# Designing a minibinder for the UPF0102 protein E2O51_02300

The target is UPF0102 protein E2O51_02300 from a Gammaproteobacteria bacterium.

Target sequence: MTRQASGHSWEAVARDYLQTRGLRILKQRYRCRLGELDLVCSDGATIVIVEVRARKKGSLASAIESVDRKKRRKIIMATQHLLMCNPQWNTQPLRFDVFAVSDIDTTTPQFQWMQNAFDAD

Starting binder sequence: MERISIKIDKLPDGYRVIVDINGKEYIFNAFEFPNKKGEKDFELRLIEGPNPSFSLQRFIINVLRYVL

Backbone model:
């Protein structure tokens, strides 16, 4: 069995689900020297930074827990860079979400979208 | 918090795909075909559940392409 998402792994799967929920995709795989953002979206006026985590085994909770303090700092720094480069977004509410996928090597994958998974503070 | 589960069962002529999104269930048949690049792709037919949006169908198809 060959597993291949359209060149974007589980990020494309997450993007497609978020679009079904009304989020607009603003950027994908935003990179700067301070870090990388998987998906930058809007939910109405709110800017939503979505980190996509996928695990072959384990609970969805363990996939969410893999976004540790070091990773959160990199996401926050990359977001600050994004806002500097896109000042039109700087006054909008900001939220950090995690989209978790588990059992990715099976025919019963599980997904969880956790809104407000962590704060910038 | 949103929870999605997908269960894929093999059928003689394709797959049965059961999708639960926050307790709302969709049942599809999926049919495999090669796309223009010769890559595995799928067509979905809704059997039971609410009418799926185009984005939902794309999400499900990308999951199938990933796991099958």

All structures and effects described here are computed predictions, plausible but untested by experiment.

1. The first candidate is V63->F + L68->F. In the starting binder, helix residue V63 rests against target V13 and F111, while the terminal L68 only grazes target T107. Computed binding goes down sharply, and the starting design remains the parent sequence. F63 adds contacts with target W10 and P109, and F68 reaches target M1, but binder R58 loses its salt bridge to target D16 and binder I8 its packing against target T107. The larger rings may displace their neighbors, though their separate effects are unknown.

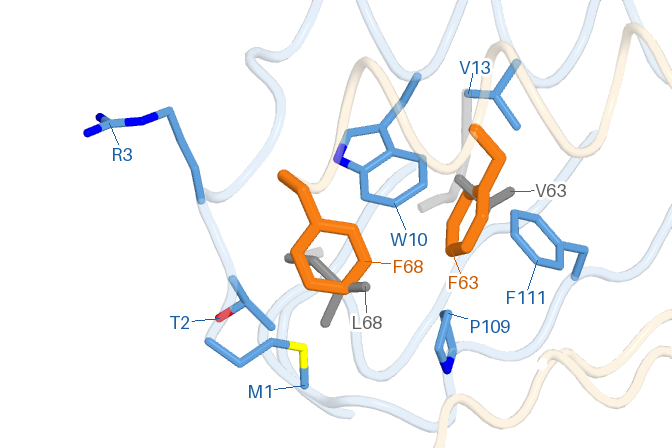
V63->F + L68->F, with old side chains in gray, new ones in orange, and target residues including M1, W10, V13, P109 and F111 in blue. Each close-up shows one of several predicted models, with close polar atoms joined by dashes; the description keeps to bonds found in a majority of the models.

2. M1->Q + L68->D alters both ends of the binder, where M1 lies against target Q112 and L68 brushes target T107. Predicted affinity is lower, so neither mutation is kept. Q1 hydrogen-bonds to target Q112 and touches target M114, while D68 finds no lasting partner. Replacing two hydrophobic side chains may cost more than a hydrogen bond at the chain's end returns.

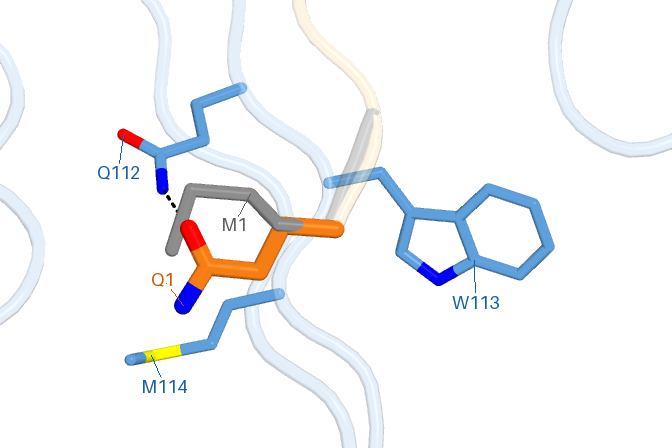
M1->Q beside target Q112, W113 and M114.

3. K7->R exchanges one positive residue for another on the binder's first strand, where K7 leans on target T108. The mutation is predicted to be harmless but brings no gain, and the parent sequence stands. Arginine makes the same contact, suggesting that either long side chain serves.

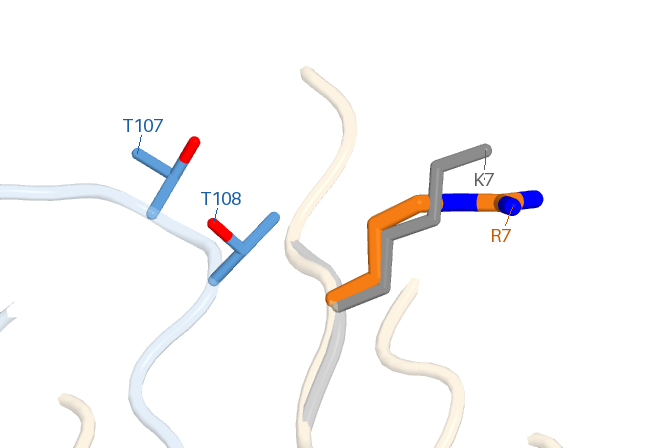
K7->R near target T107 and T108.

4. Y66->A removes a ring from the binder helix. The tyrosine touches target A5, S9 and W10 and hydrogen-bonds to W10. This candidate outperforms in silico and becomes the parent sequence. Alanine retains only the packing against target W10, while binder M1 picks up target M114. Since the mutation comes alone, the gain belongs to it. Tyrosine may fit awkwardly against the target helix despite its many contacts.

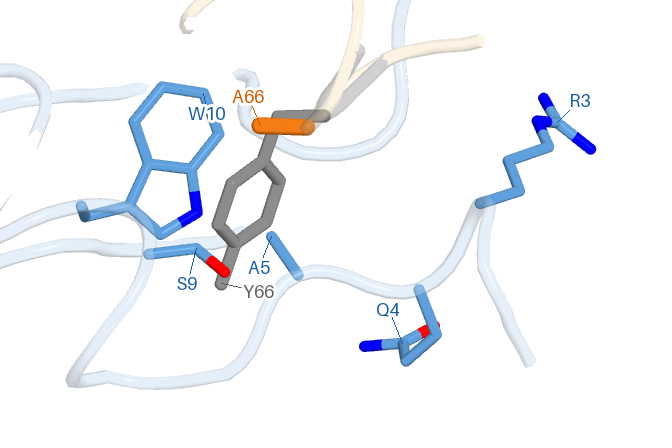
Y66->A with target R3, Q4, A5, S9 and W10.

5. Next comes S5->Q + A66->D. Binder S5, on the first strand, skims target P109 and Q110, and A66 sits against target W10. The result is expected to be a weaker binder and is set aside. Q5 stays as marginal as serine, and D66 still meets target W10. The contacts offer no explanation, although holding a carboxylate against a largely nonpolar ring could be costly.

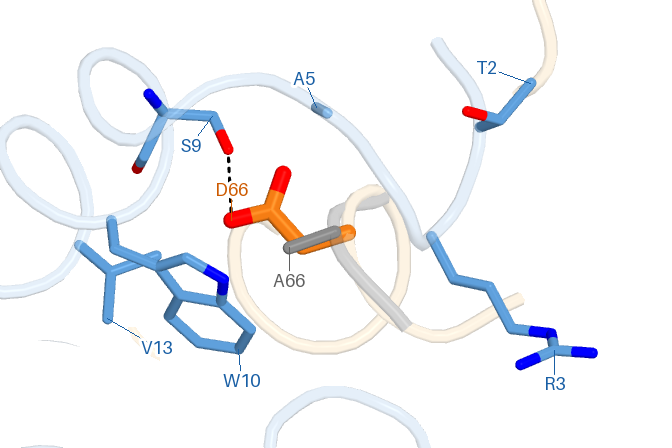
A66->D among target residues including A5, S9, W10 and V13.

6. S5->T + A66->Y changes the same pair, the serine lightly touching target P109 and Q110 and the alanine on target W10. Computed binding goes down, so S5 and A66 stay. T5 remains peripheral, while Y66 contacts target S9 and W10. This agrees with candidate 4 in favoring alanine over tyrosine, though threonine may share the cost.

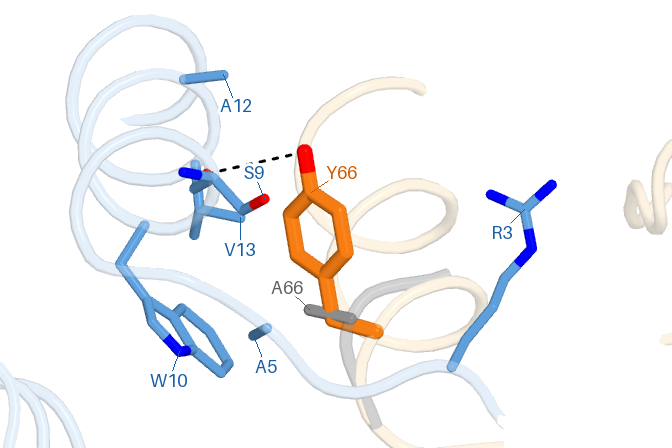
A66->Y with nearby target residues including S9, W10, A12 and V13.

7. E2->D + I6->V shortens two side chains on the first strand. Binder E2 forms a salt bridge with target R21 and a hydrogen bond with Y17, and lies against both and W113. Binder I6 touches target F111. Predicted affinity is higher, and both mutations enter the parent sequence. D2 keeps the salt bridge and hydrogen bond without packing against R21, and binder V6 and V67 both gain contact with target P109. The backbone bonds from positions 2 and 6 to target W113 and P109 persist. Shorter side chains may let the strand settle more closely, but neither mutation can be credited alone.

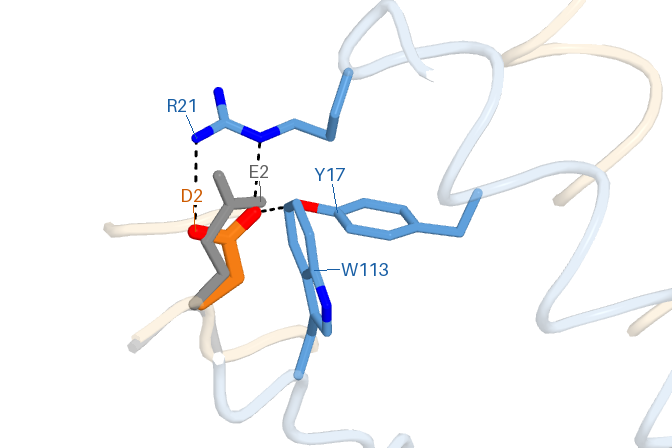
E2->D facing target Y17, R21 and W113.

8. R58->N removes a charge from the binder helix. The arginine forms a salt bridge with target D16 but also lies near the positive target R15. Computed binding hardly moves, and R58 is retained. Asparagine still touches D16. Either the salt bridge contributes little, or its loss is offset by relief from the neighboring like charge.

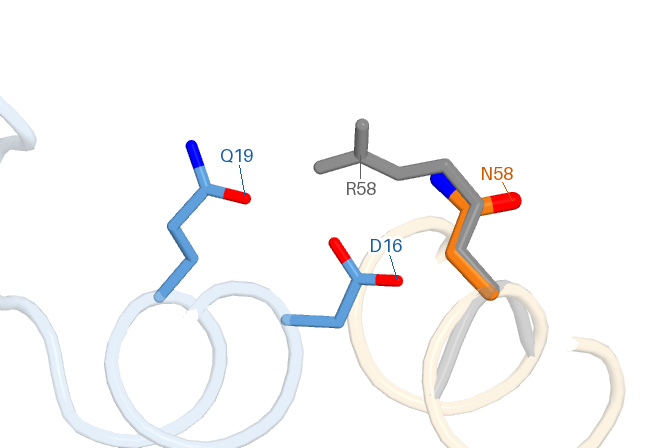
R58->N next to target D16 and Q19.

9. In S5->T + F59->L, the serine again only skims target P109 and Q110, whereas helix residue F59 nestles among target V13, D16, Y17 and F111. The candidate underperforms badly in silico and is dropped. L59 reaches only target D16 and Y17, and T5 now touches target Q110. Farther along the helix, binder V63 loses target F111 and binder V67 loses target P109. The phenyl ring probably seats the helix on this hydrophobic patch, although the mutation at position 5 prevents a clean assignment.

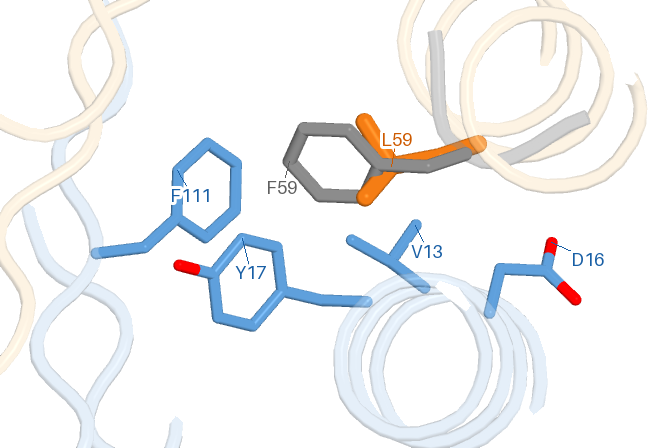
F59->L amid target V13, D16, Y17 and F111.

10. V6->L + A66->H enlarges two binder residues: V6, which contacts target P109 and F111, and A66, which contacts target W10. Predicted affinity is about the same, leaving the parent sequence in place. L6 keeps valine's partners. H66 touches target S9 and W10 and hydrogen-bonds to W10 and the backbone of target H8. Meanwhile binder V63 and V67 lose target V13 and P109, respectively, so gains and losses may cancel.

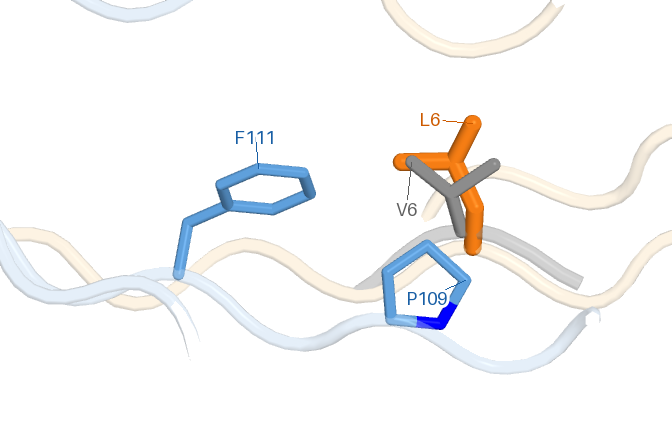
V6->L alongside target P109 and F111.

11. V6->S + L56->V replaces the strand valine lying on target P109 and F111 and a helix leucine lying on target T20. The pair is predicted to be harmless, but is not adopted. V56 still meets T20. S6 gives up the hydrophobic contacts, keeps its backbone bond and adds a hydrogen bond to the backbone of target P109. Elsewhere some packing disappears, while binder N22 gains a hydrogen bond to target Y17. These polar contacts may make up the difference.

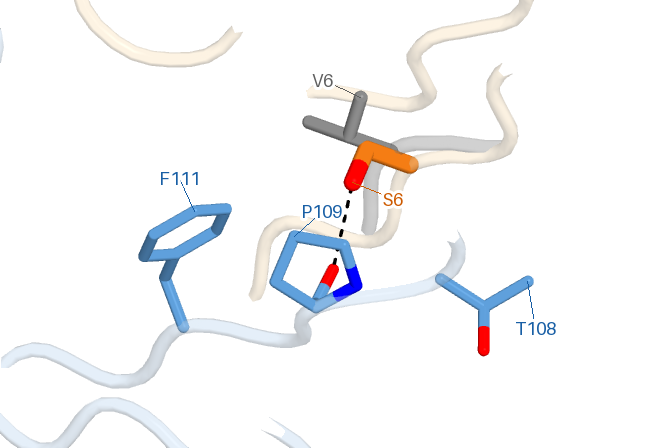
V6->S with target T108, P109 and F111.

12. K7->R + S55->T involves the strand lysine on target T108 and a helix serine on target Q19 and T20. This candidate performs like the parent sequence in silico and does not replace it. Both new residues keep the old partners, as might be expected from such similar chemistry.

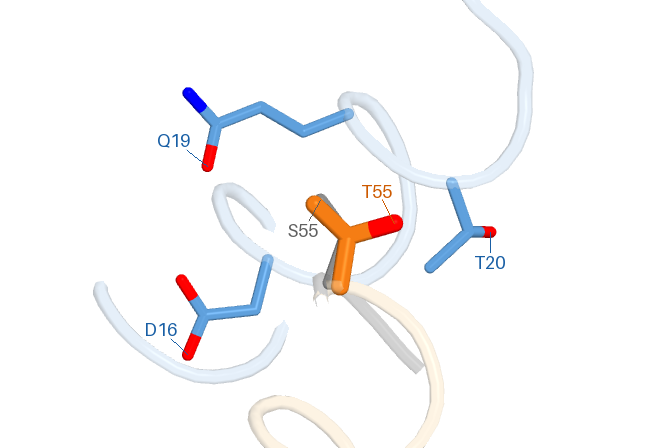
S55->T near target D16, Q19 and T20.

13. V6->W puts tryptophan where valine touches target P109 and F111 and bonds to the P109 backbone. The mutation is predicted to be harmful, and valine stays. W6 still touches both residues, but the backbone bond is gone, as is the one between binder I8 and target T107. Binder K7 also loses target T108. Isoleucine, valine, leucine and serine all preserve the backbone pairing, so the bulky indole probably pries this end of the strand away.

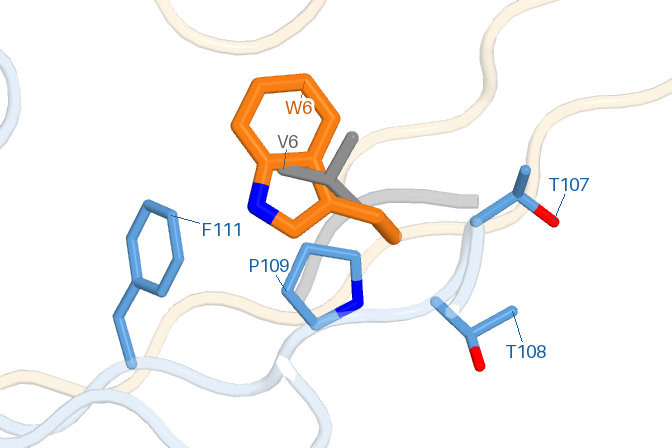
V6->W beside target T107, T108, P109 and F111.

14. S55->E + N62->S changes two polar residues of the binder helix. S55 contacts target Q19 and T20, while N62 touches target V13 and hydrogen-bonds to target D16. Computed binding goes up, making this the new parent sequence. E55 and S62 keep those same interactions, and a little packing is lost elsewhere, including that of binder F59 with target F111. The contacts do not account for the gain, and either mutation could be responsible.

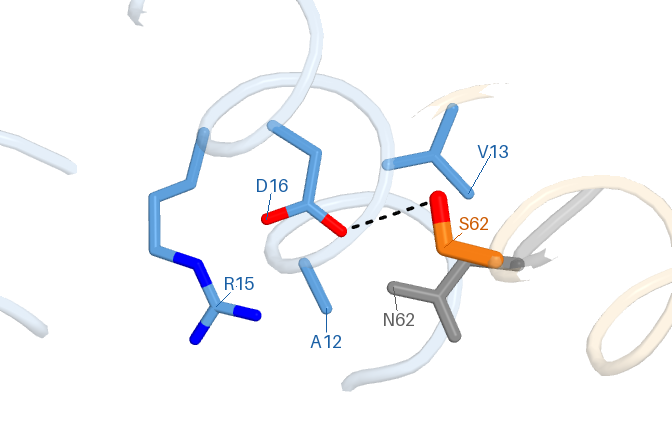
N62->S opposite target A12, V13, R15 and D16.

15. R58->Q replaces an arginine that now rests on target D16 and hydrogen-bonds to target Q19. Predicted affinity is essentially unchanged, and the parent sequence stands. Glutamine only brushes D16 and lacks the hydrogen bond, suggesting that these contacts add little.

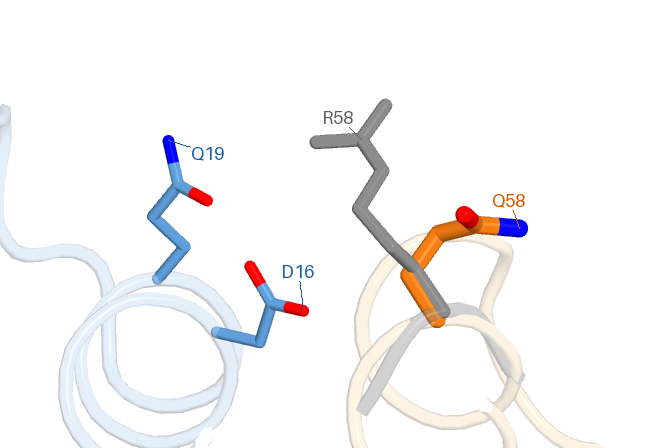
R58->Q with target D16 and Q19.

16. N22->V + V67->T alters a binder loop residue that grazes target Y17 and a helix residue that contacts target W10, T107 and P109. The candidate is expected to bind about as well as the parent sequence and is not taken forward. V22 remains marginal, and T67 only skims valine's former partners and target T106. Close packing at position 67 appears dispensable, unless V22 compensates.

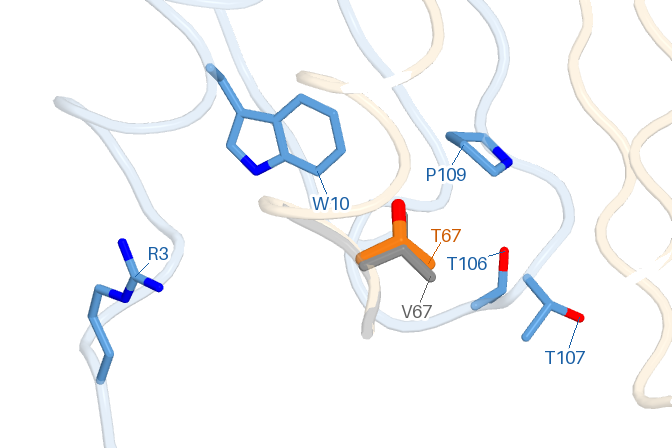
V67->T among target R3, W10, T106, T107 and P109.

17. L46->H falls on the binder's fourth strand, where leucine has no persistent contact with the target. Computed binding stays level, and leucine is retained. Histidine makes no lasting contact either, which probably explains the indifference.

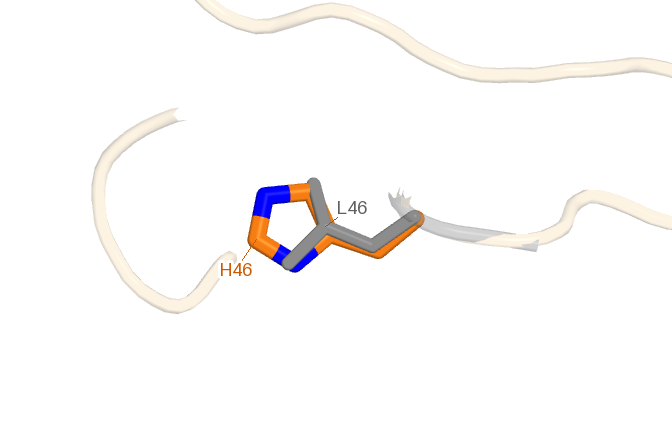
L46->H, with no target residue near enough to be shown.

18. R58->T substitutes a short, branched residue for the arginine that touches target D16 and hydrogen-bonds to target Q19. The mutation is predicted to be neutral and is not kept. T58 holds only the D16 contact. With asparagine, glutamine and threonine all tolerated, this position seems not to need a positive charge.

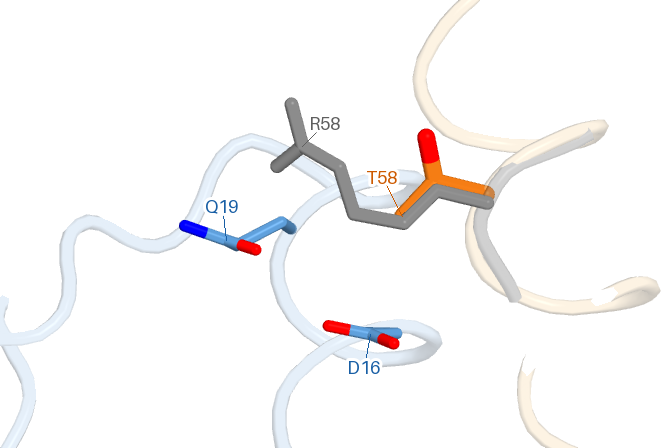
R58->T close to target D16 and Q19.

The best design is candidate 14, which carries E2->D + I6->V + S55->E + N62->S + Y66->A relative to the start. It is expected to be a much stronger binder than the starting design, and its interface is predicted with confidence.

Final binder sequence: MDRISVKIDKLPDGYRVIVDINGKEYIFNAFEFPNKKGEKDFELRLIEGPNPSFELQRFIISVLRAVL

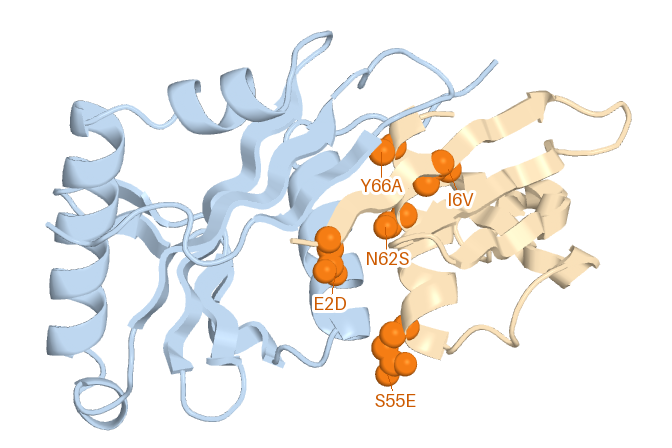
The whole final complex, with the target in pale blue, the binder in pale orange and the side chains that differ from the start as orange spheres.

Against this target, the predictions favor a binder strand whose positions 2, 4, 6 and 8 make backbone hydrogen bonds to target W113, F111, P109 and T107. An acidic residue at binder position 2 engages target R21 and Y17, and aspartate there together with valine at 6 is the favored combination. Position 6 also accepts leucine or serine in the pairs tried, but tryptophan is best avoided. Binder I4 and I21 cover target Y17, though neither is tested by mutation.

On the binder helix, the predictions favor phenylalanine at 59 and valine at 63 over the patch formed by target V13, Y17 and F111. The two largest losses involve shrinking the first or enlarging the second, each alongside another mutation. Facing target W10, position 66 does better with alanine than tyrosine, while histidine appears tolerable and aspartate is suspect. Glutamate at 55 and serine at 62 are favored as a pair, with the serine hydrogen-bonding to target D16. Binder positions 7, 46 and 58 tolerate the substitutions tried. Above all, the predictions favor side chains that preserve the strand pairing and the fit of the helix, and they disfavor large rings that add local contacts at the expense of either.